Client: The target is a Mor transcription activator domain-containing protein from Weissella koreensis: MNEIDETLLNDAYFQIYVFLDKDKDKLVKFVDKFGEQQINFPVHLYDREKVVTYLSNKLANNQEIDVAFESRLLGYSKRWVNTILREYQKSKIQDEQNGKEDE

The starting nanobody, numbered sequentially along its chain, is: QVQLVESGGGLVQAGGSLRLSCAASGRTISKYNMGWFRQAQGKEREFVATIGPGGSLTYYTNSVKGRFTISRDDATNTVYLQMNSLKPEDTAIYYCAAHRIRVGGDEVVGPGRFYWGQGTQVTVSS

Folding the sequences together gives this model.
Amino acid sequence: MNEIDETLLNDAYFQIYVFLDKDKDKLVKFVDKFGEQQINFPVHLYDREKVVTYLSNKLANNQEIDVAFESRLLGYSKRWVNTILREYQKSKIQDEQNGKEDE
Amino acid sequence: QVQLVESGGGLVQAGGSLRLSCAASGRTISKYNMGWFRQAQGKEREFVATIGPGGSLTYYTNSVKGRFTISRDDATNTVYLQMNSLKPEDTAIYYCAAHRIRVGGDEVVGPGRFYWGQGTQVTVSS
Repeated sequence: MNEIDETLLNDAYFQIYVFLDKDKDKLVKFVDKFGEQQINFPVHLYDREKVVTYLSNKLANNQEIDVAFESRLLGYSKRWVNTILREYQKSKIQDEQNGKEDE
Repeated sequence: QVQLVESGGGLVQAGGSLRLSCAASGRTISKYNMGWFRQAQGKEREFVATIGPGGSLTYYTNSVKGRFTISRDDATNTVYLQMNSLKPEDTAIYYCAAHRIRVGGDEVVGPGRFYWGQGTQVTVSS
């Protein structure tokens, strides 16, 4: 059993320790899982490519897109969300005008 | 350019099962959102199911949820639709589709484009 001496924690692990309500058992589990690594936390919680897939599938299923709501939900700007919607619609319009695979 | 060829359609009694396959060529499909759409006589093409790159995201229209399962095998460049508990309203031409909107940073890098197969007929008799 690893007993944590909190007086020896570096600043990063001390912040995590405080976030975990100073629960030493949870800190040990965190270190066991993520220790001895460099972890960079992205600005966006949700993956960009998965968000594109999510939006594309809503459009494929003829669902209405509330851009303001989706922007807040997904953590991407309204401009970015609208760009994805526009590109999806462009791909549909080109497909409909050609009537078939054109390449 | 992606070429898609569906197979596995046919006539089946209600309650039965079919497995559709979609073989892709021209490019690997690993980066594509792959899916199945269907079109019944006199109706518009409708969404059935999709599976995202790497198989991490699957989506189904409500009428098939729990009965159909989409899967992909990127090593063989193939997508599948397992259709169980088939109903007469599932009768349609089923199309395989590939779609991708390429993004880099906060911008779109390449144009979105749908690639479609020729379709395979599924007929469910009552």

Where does it sit?

Consultant: On a mostly helical site. CDR1, CDR2 and framework Phe47 meet the target between Lys50 and Asn61, while CDR3 reaches target Arg48, Val52 and the stretch from Thr83 to Lys92. All structures and outcomes here are computed, not measured.

Client: What does Thr50Trp do in CDR2?

Consultant: It is predicted to improve binding greatly. Threonine touches only target Asn57, with a hydrogen bond. Tryptophan hydrogen-bonds to target Ser56 and lies against Ser56, Asn57 and Ala60, so broader coverage probably explains the gain. Binder Asn33 also shifts its hydrogen bond from target Asn57 to Thr53. This becomes the best design so far, the basis for further swaps and comparisons.

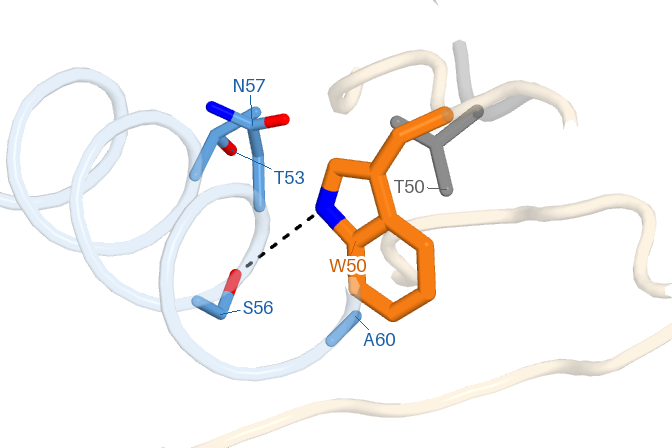
Thr50Trp beside target Thr53, Ser56, Asn57 and Ala60, with the old side chain gray, the new one orange and target residues blue. These views use one predicted model apiece and draw its polar contacts as dashes; the discussion ignores those that don't recur across predictions.

Client: And Phe114Glu, in CDR3?

Consultant: The prediction is about level, so Phe114 stays. Glutamate keeps contact with target Ser91 and Lys92 and forms a salt bridge to the lysine, which may offset losing the ring's contact with Tyr88.

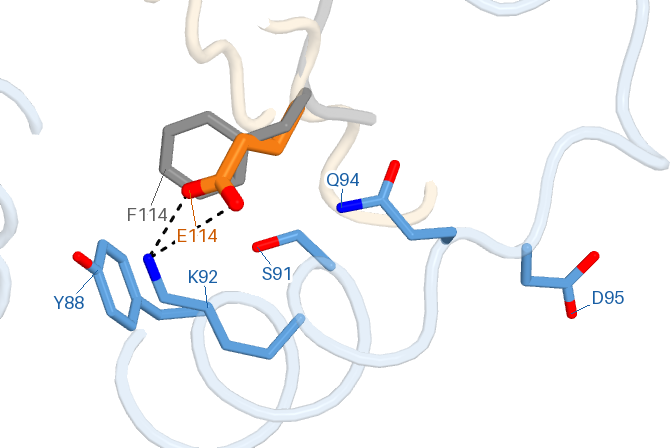
Phe114Glu with target Tyr88, Ser91 and Lys92.

Client: What about His99Phe, in the same loop?

Consultant: It is expected to hurt badly and is dropped. Histidine rests against target Tyr88 and hydrogen-bonds to Ser91. Phenylalanine cannot make that bond, which may matter in this design, but the variant has no reliable pose to inspect.

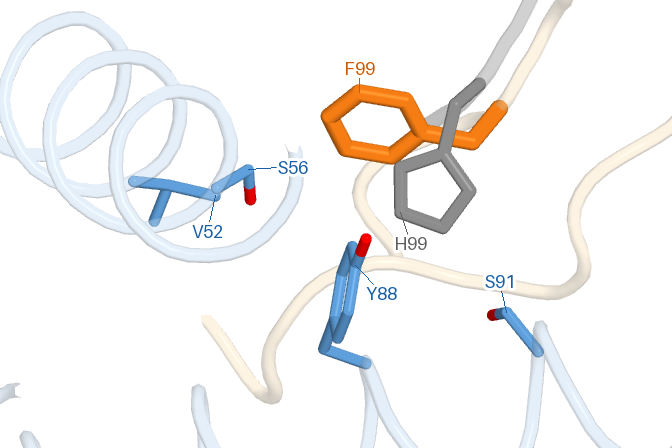
His99Phe with target Val52, Ser56, Tyr88 and Ser91.

Client: How does Val109Tyr fare in CDR3?

Consultant: Predicted binding hardly moves. Neither side chain touches the target consistently, so the larger ring appears to add little, and valine remains.

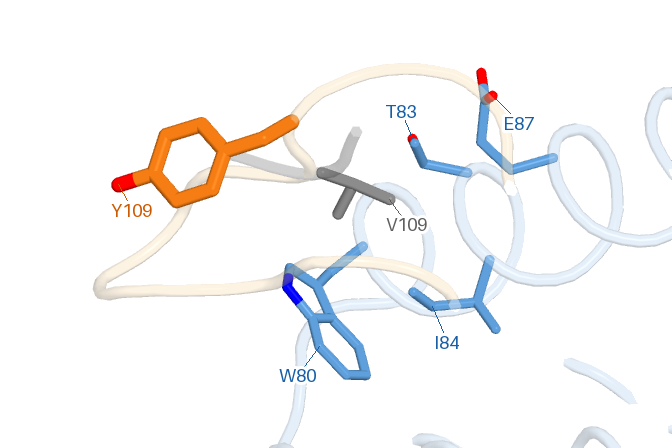
Val109Tyr near target Trp80, Thr83, Ile84 and Glu87.

Client: Suppose the trial is His99Arg.

Consultant: That comes out far behind in the prediction, with no dependable pose. Arginine can donate hydrogen bonds, but a long, charged chain may fit poorly where the compact ring meets target Tyr88 and Ser91.

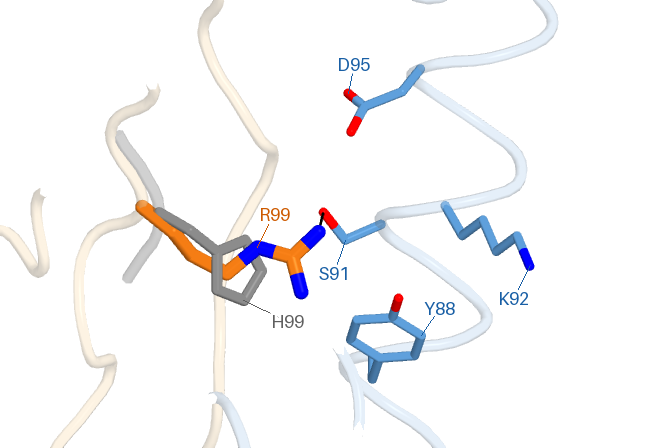
His99Arg with target Tyr88, Ser91, Lys92 and Asp95.

Client: And Gly104Ile, within CDR3?

Consultant: It is expected to make little difference and is not kept. Glycine only grazes target Arg48, and isoleucine finds no lasting partner.

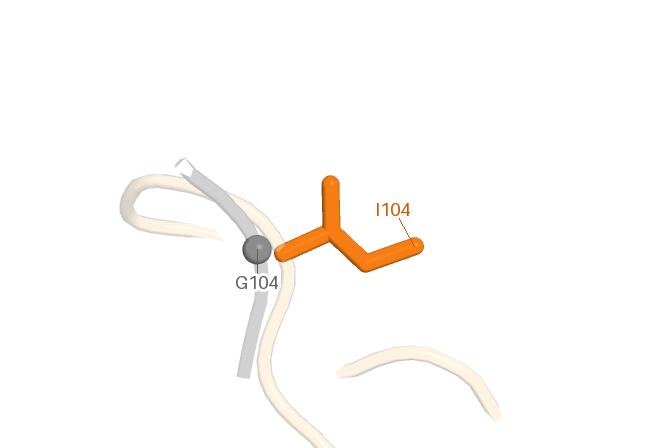
Gly104Ile, with no target residue near enough to draw.

Client: What happens with Tyr59Arg in CDR2?

Consultant: It is expected to reduce affinity sharply. Tyrosine lies against target Tyr54 and Asn57, and with arginine no trustworthy pose emerges. The patch may need a broad, uncharged ring.

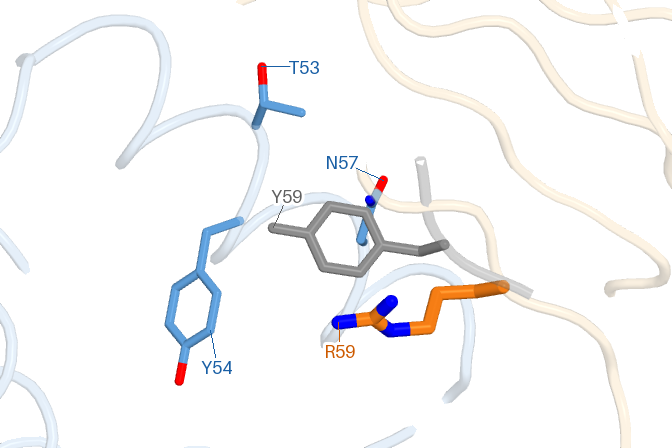
Tyr59Arg with target Thr53, Tyr54 and Asn57.

Client: And the opposite charge, Tyr59Asp?

Consultant: This is predicted to impair binding severely. Aspartate hydrogen-bonds to target Asn57 and Asn61 but loses Tyr54. Binder Trp50 also loses its bond to target Ser56, and binder Phe37 its contact with Ala60. The new bonds apparently cannot replace the ring's packing, so Tyr59 stays.

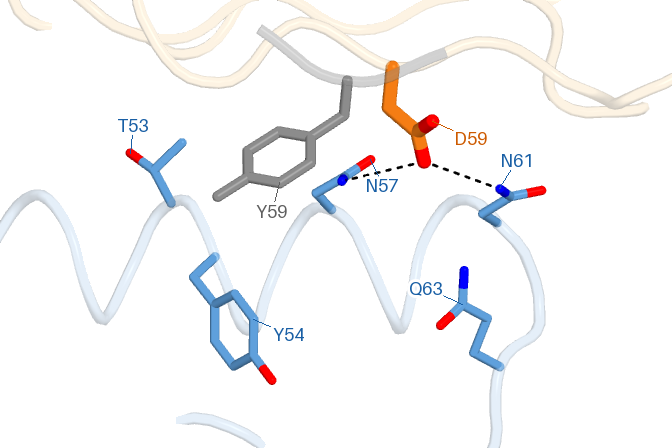
Tyr59Asp with target Tyr54, Asn57 and Asn61.

Client: How about Ser56Asp/Tyr115Arg, in CDR2 and CDR3?

Consultant: The pair comes out ahead in the prediction and becomes the best design so far. Binder Ser56 only brushes target Lys50, whereas aspartate forms a salt bridge with it. Tyr115 has no consistent contact, whereas arginine pairs with target Asp95. Both match opposite charges, though this trial cannot divide the credit. Meanwhile, binder His99 loses its hydrogen bond to target Ser91.

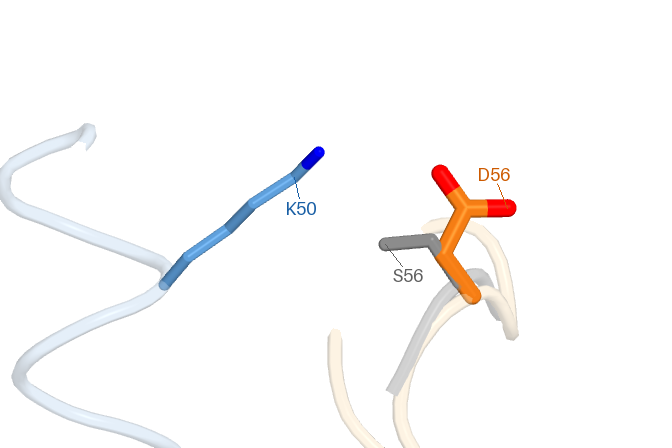
The binder's Ser56Asp with target Lys50.

Client: From there, what does Arg115Leu do?

Consultant: It leaves predicted binding about the same, and arginine stays. Leucine gives up the salt bridge to target Asp95 without finding another contact, which suggests the bridge is dispensable.

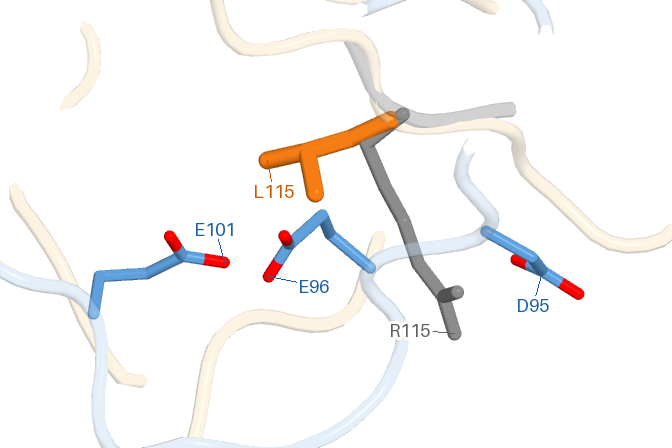
Arg115Leu near target Asp95, Glu96 and Glu101.

Client: And Arg115Phe?

Consultant: That is expected to hurt. Phenylalanine merely skims target Asp95. Since leucine also lacks the bridge, its loss is an insufficient explanation; an aromatic ring may simply sit less well here.

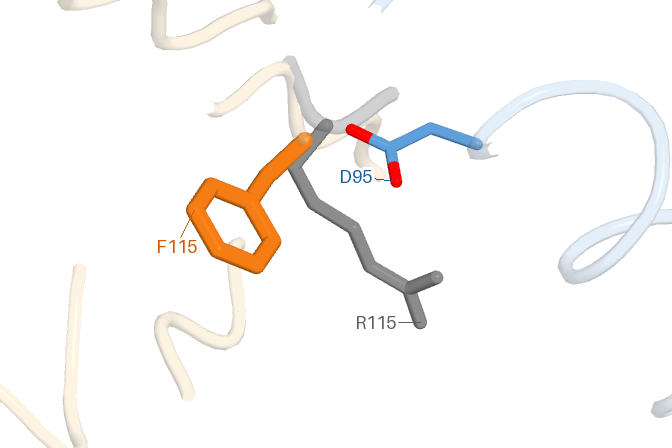
Arg115Phe with target Asp95.

Client: What of Gly52Ile/Val109Thr?

Consultant: It falls far behind in the prediction and yields no reliable pose. Gly52, in CDR2, lightly touches target Thr53 and may leave no room for isoleucine. In the best design so far, Val109 now rests on target Trp80, Thr83 and Ile84, a largely nonpolar patch that threonine may suit less. Either swap could be responsible.

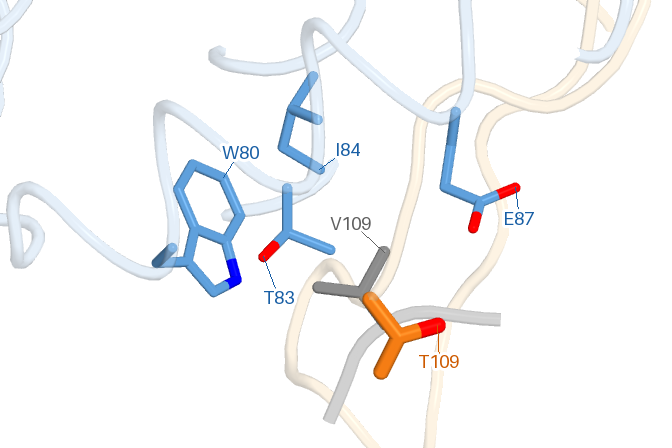
Val109Thr laid onto the earlier design's pose, with target Trp80, Thr83 and Ile84.

Client: And Gly52Ala/Leu57Tyr, both in CDR2?

Consultant: A large drop in affinity is expected, again without a credible pose. Leu57 fits against target Lys50 and Thr53, where tyrosine may be too bulky. Both variants replacing Gly52 fare badly, hinting at tight space or a backbone shape that needs glycine, but neither isolates it.

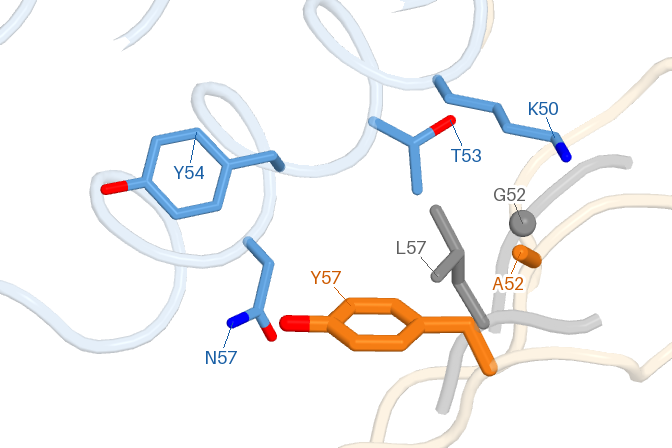
Gly52Ala/Leu57Tyr with target Lys50, Thr53, Tyr54 and Asn57.

Client: What does Tyr59His give?

Consultant: It is predicted to impair binding greatly, leaving the pose uncertain. Histidine's smaller, more polar ring probably cannot cover target Tyr54 and Asn57 as tyrosine does.

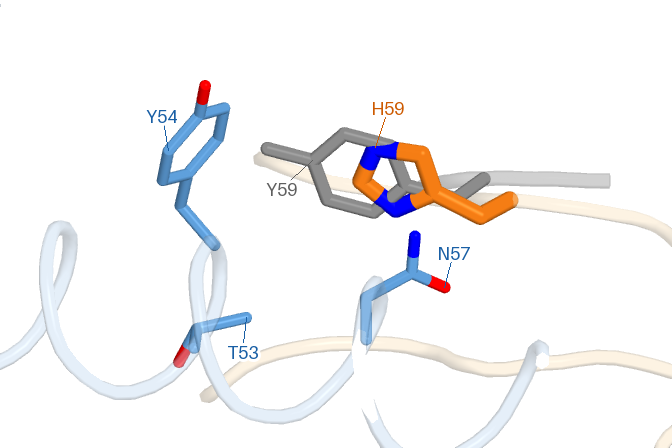
Tyr59His with target Thr53, Tyr54 and Asn57.

Client: And Ile101Tyr, in CDR3?

Consultant: That is expected to hurt a great deal. Isoleucine nestles among target Ile84, Glu87 and Tyr88. Tyrosine may overfill that space, though there is no dependable pose to show it.

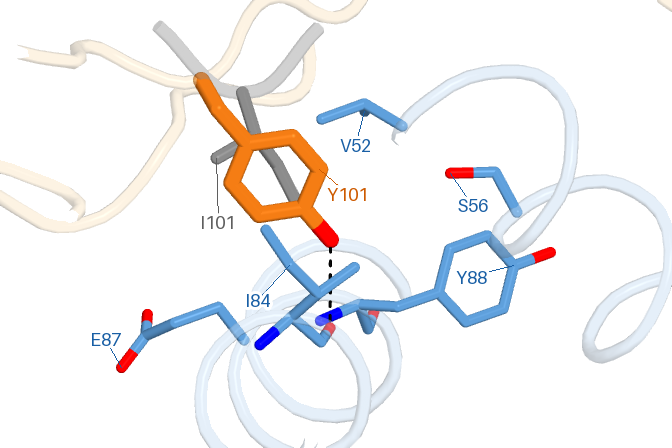
Ile101Tyr with target Ile84, Glu87 and Tyr88.

Client: How does Tyr59Phe compare?

Consultant: It comes out roughly even in the prediction, so tyrosine is retained. Phenylalanine keeps the contacts with target Tyr54 and Asn57, suggesting that the six-membered ring matters and the hydroxyl is optional.

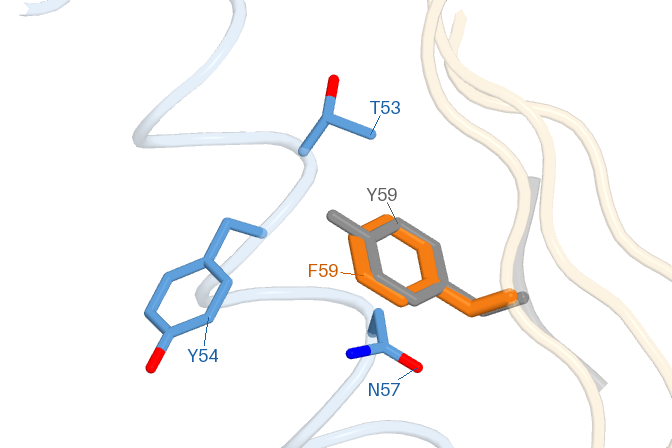
Tyr59Phe with target Thr53, Tyr54 and Asn57.

Client: What about Ile101Val/Val109Trp?

Consultant: The pair is expected to reduce affinity steeply, and no convincing pose results. Valine may underfill the space by target Ile84, Glu87 and Tyr88, or tryptophan may crowd Trp80, Thr83 and Ile84. Their effects cannot be separated.

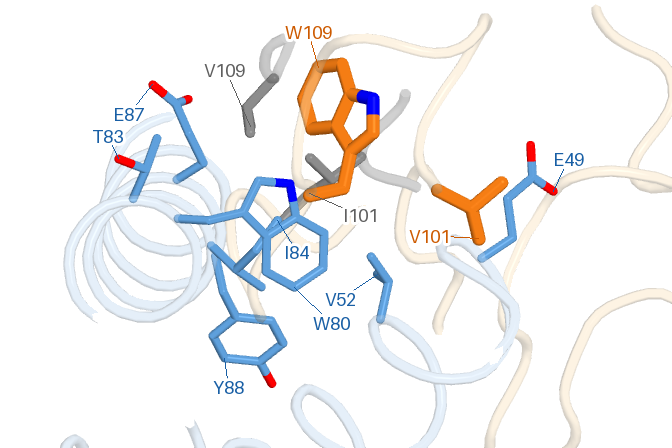
Ile101Val/Val109Trp laid onto the earlier design's pose, with target Trp80, Thr83, Ile84, Glu87 and Tyr88.

Client: And His99Phe, now on the design carrying Ser56Asp/Tyr115Arg?

Consultant: This time it is predicted to improve binding, and it becomes the best design so far. Histidine here touches only target Tyr88, while phenylalanine spans Tyr88 and Ser56. Binder Trp50 also reaches Tyr88, Ile101 trades Tyr88 for Val52, and Val108 gains Trp80. The reversal may arise because histidine has already lost its bond to target Ser91, leaving phenylalanine less to sacrifice.

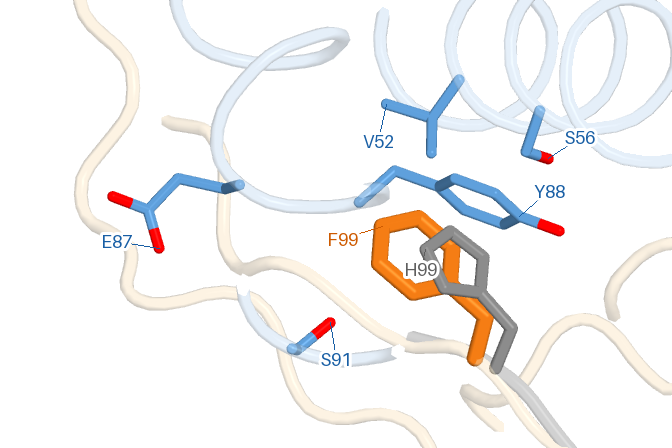
His99Phe with target Val52, Ser56, Tyr88 and Ser91.

Client: What does Val109Ile do on that design?

Consultant: No real change is predicted, and valine stays. In this arrangement, neither residue holds a contact with the target.

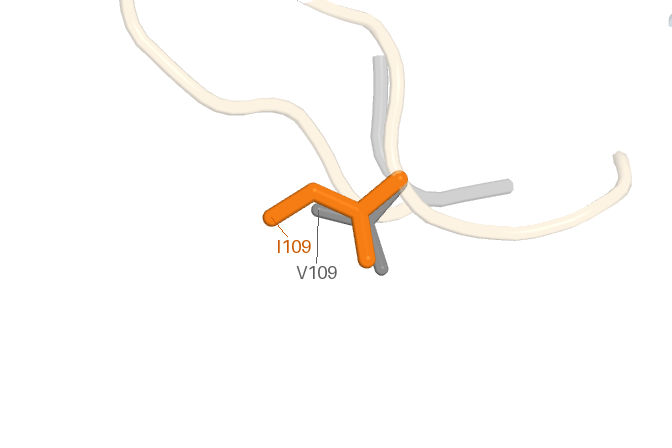
Val109Ile, with no target residue close enough to draw.

Client: Which design is best overall?

Consultant: The one carrying Thr50Trp/Ser56Asp/His99Phe/Tyr115Arg. It comes out far ahead of the start in the prediction, with moderate confidence in its interface. Its sequence is: QVQLVESGGGLVQAGGSLRLSCAASGRTISKYNMGWFRQAQGKEREFVAWIGPGGDLTYYTNSVKGRFTISRDDATNTVYLQMNSLKPEDTAIYYCAAFRIRVGGDEVVGPGRFRWGQGTQVTVSS

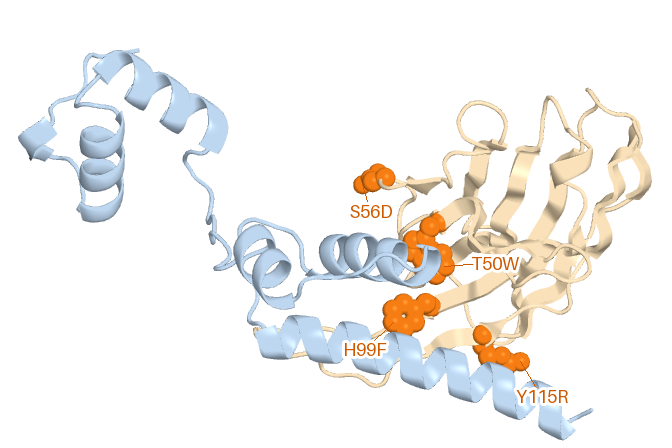
The whole final complex, target pale blue and binder pale orange, with side chains that differ from the start as orange spheres.

Client: So what does this target want from a binder?

Consultant: The predictions favor aromatic packing at the center: tryptophan at binder position 50 over target Ser56, Asn57 and Ala60, and tyrosine or phenylalanine at 59 against Asn57. Phenylalanine at 99, beside target Tyr88, is favored only in the design with Asp56 and Arg115. Isoleucine at 101 appears well sized for the surface around target Ile84.

At the edges, they favor binder Asp56 facing target Lys50, introduced together with Arg115 facing Asp95, although leucine serves about as well at 115. The swaps tried singly at 104, 109 and 114 offer little.

They disfavor charged residues or histidine at 59, arginine at 99, tyrosine at 101 and phenylalanine at 115. Keeping Gly52 and Leu57 is the cautious choice, though that evidence comes only from paired swaps.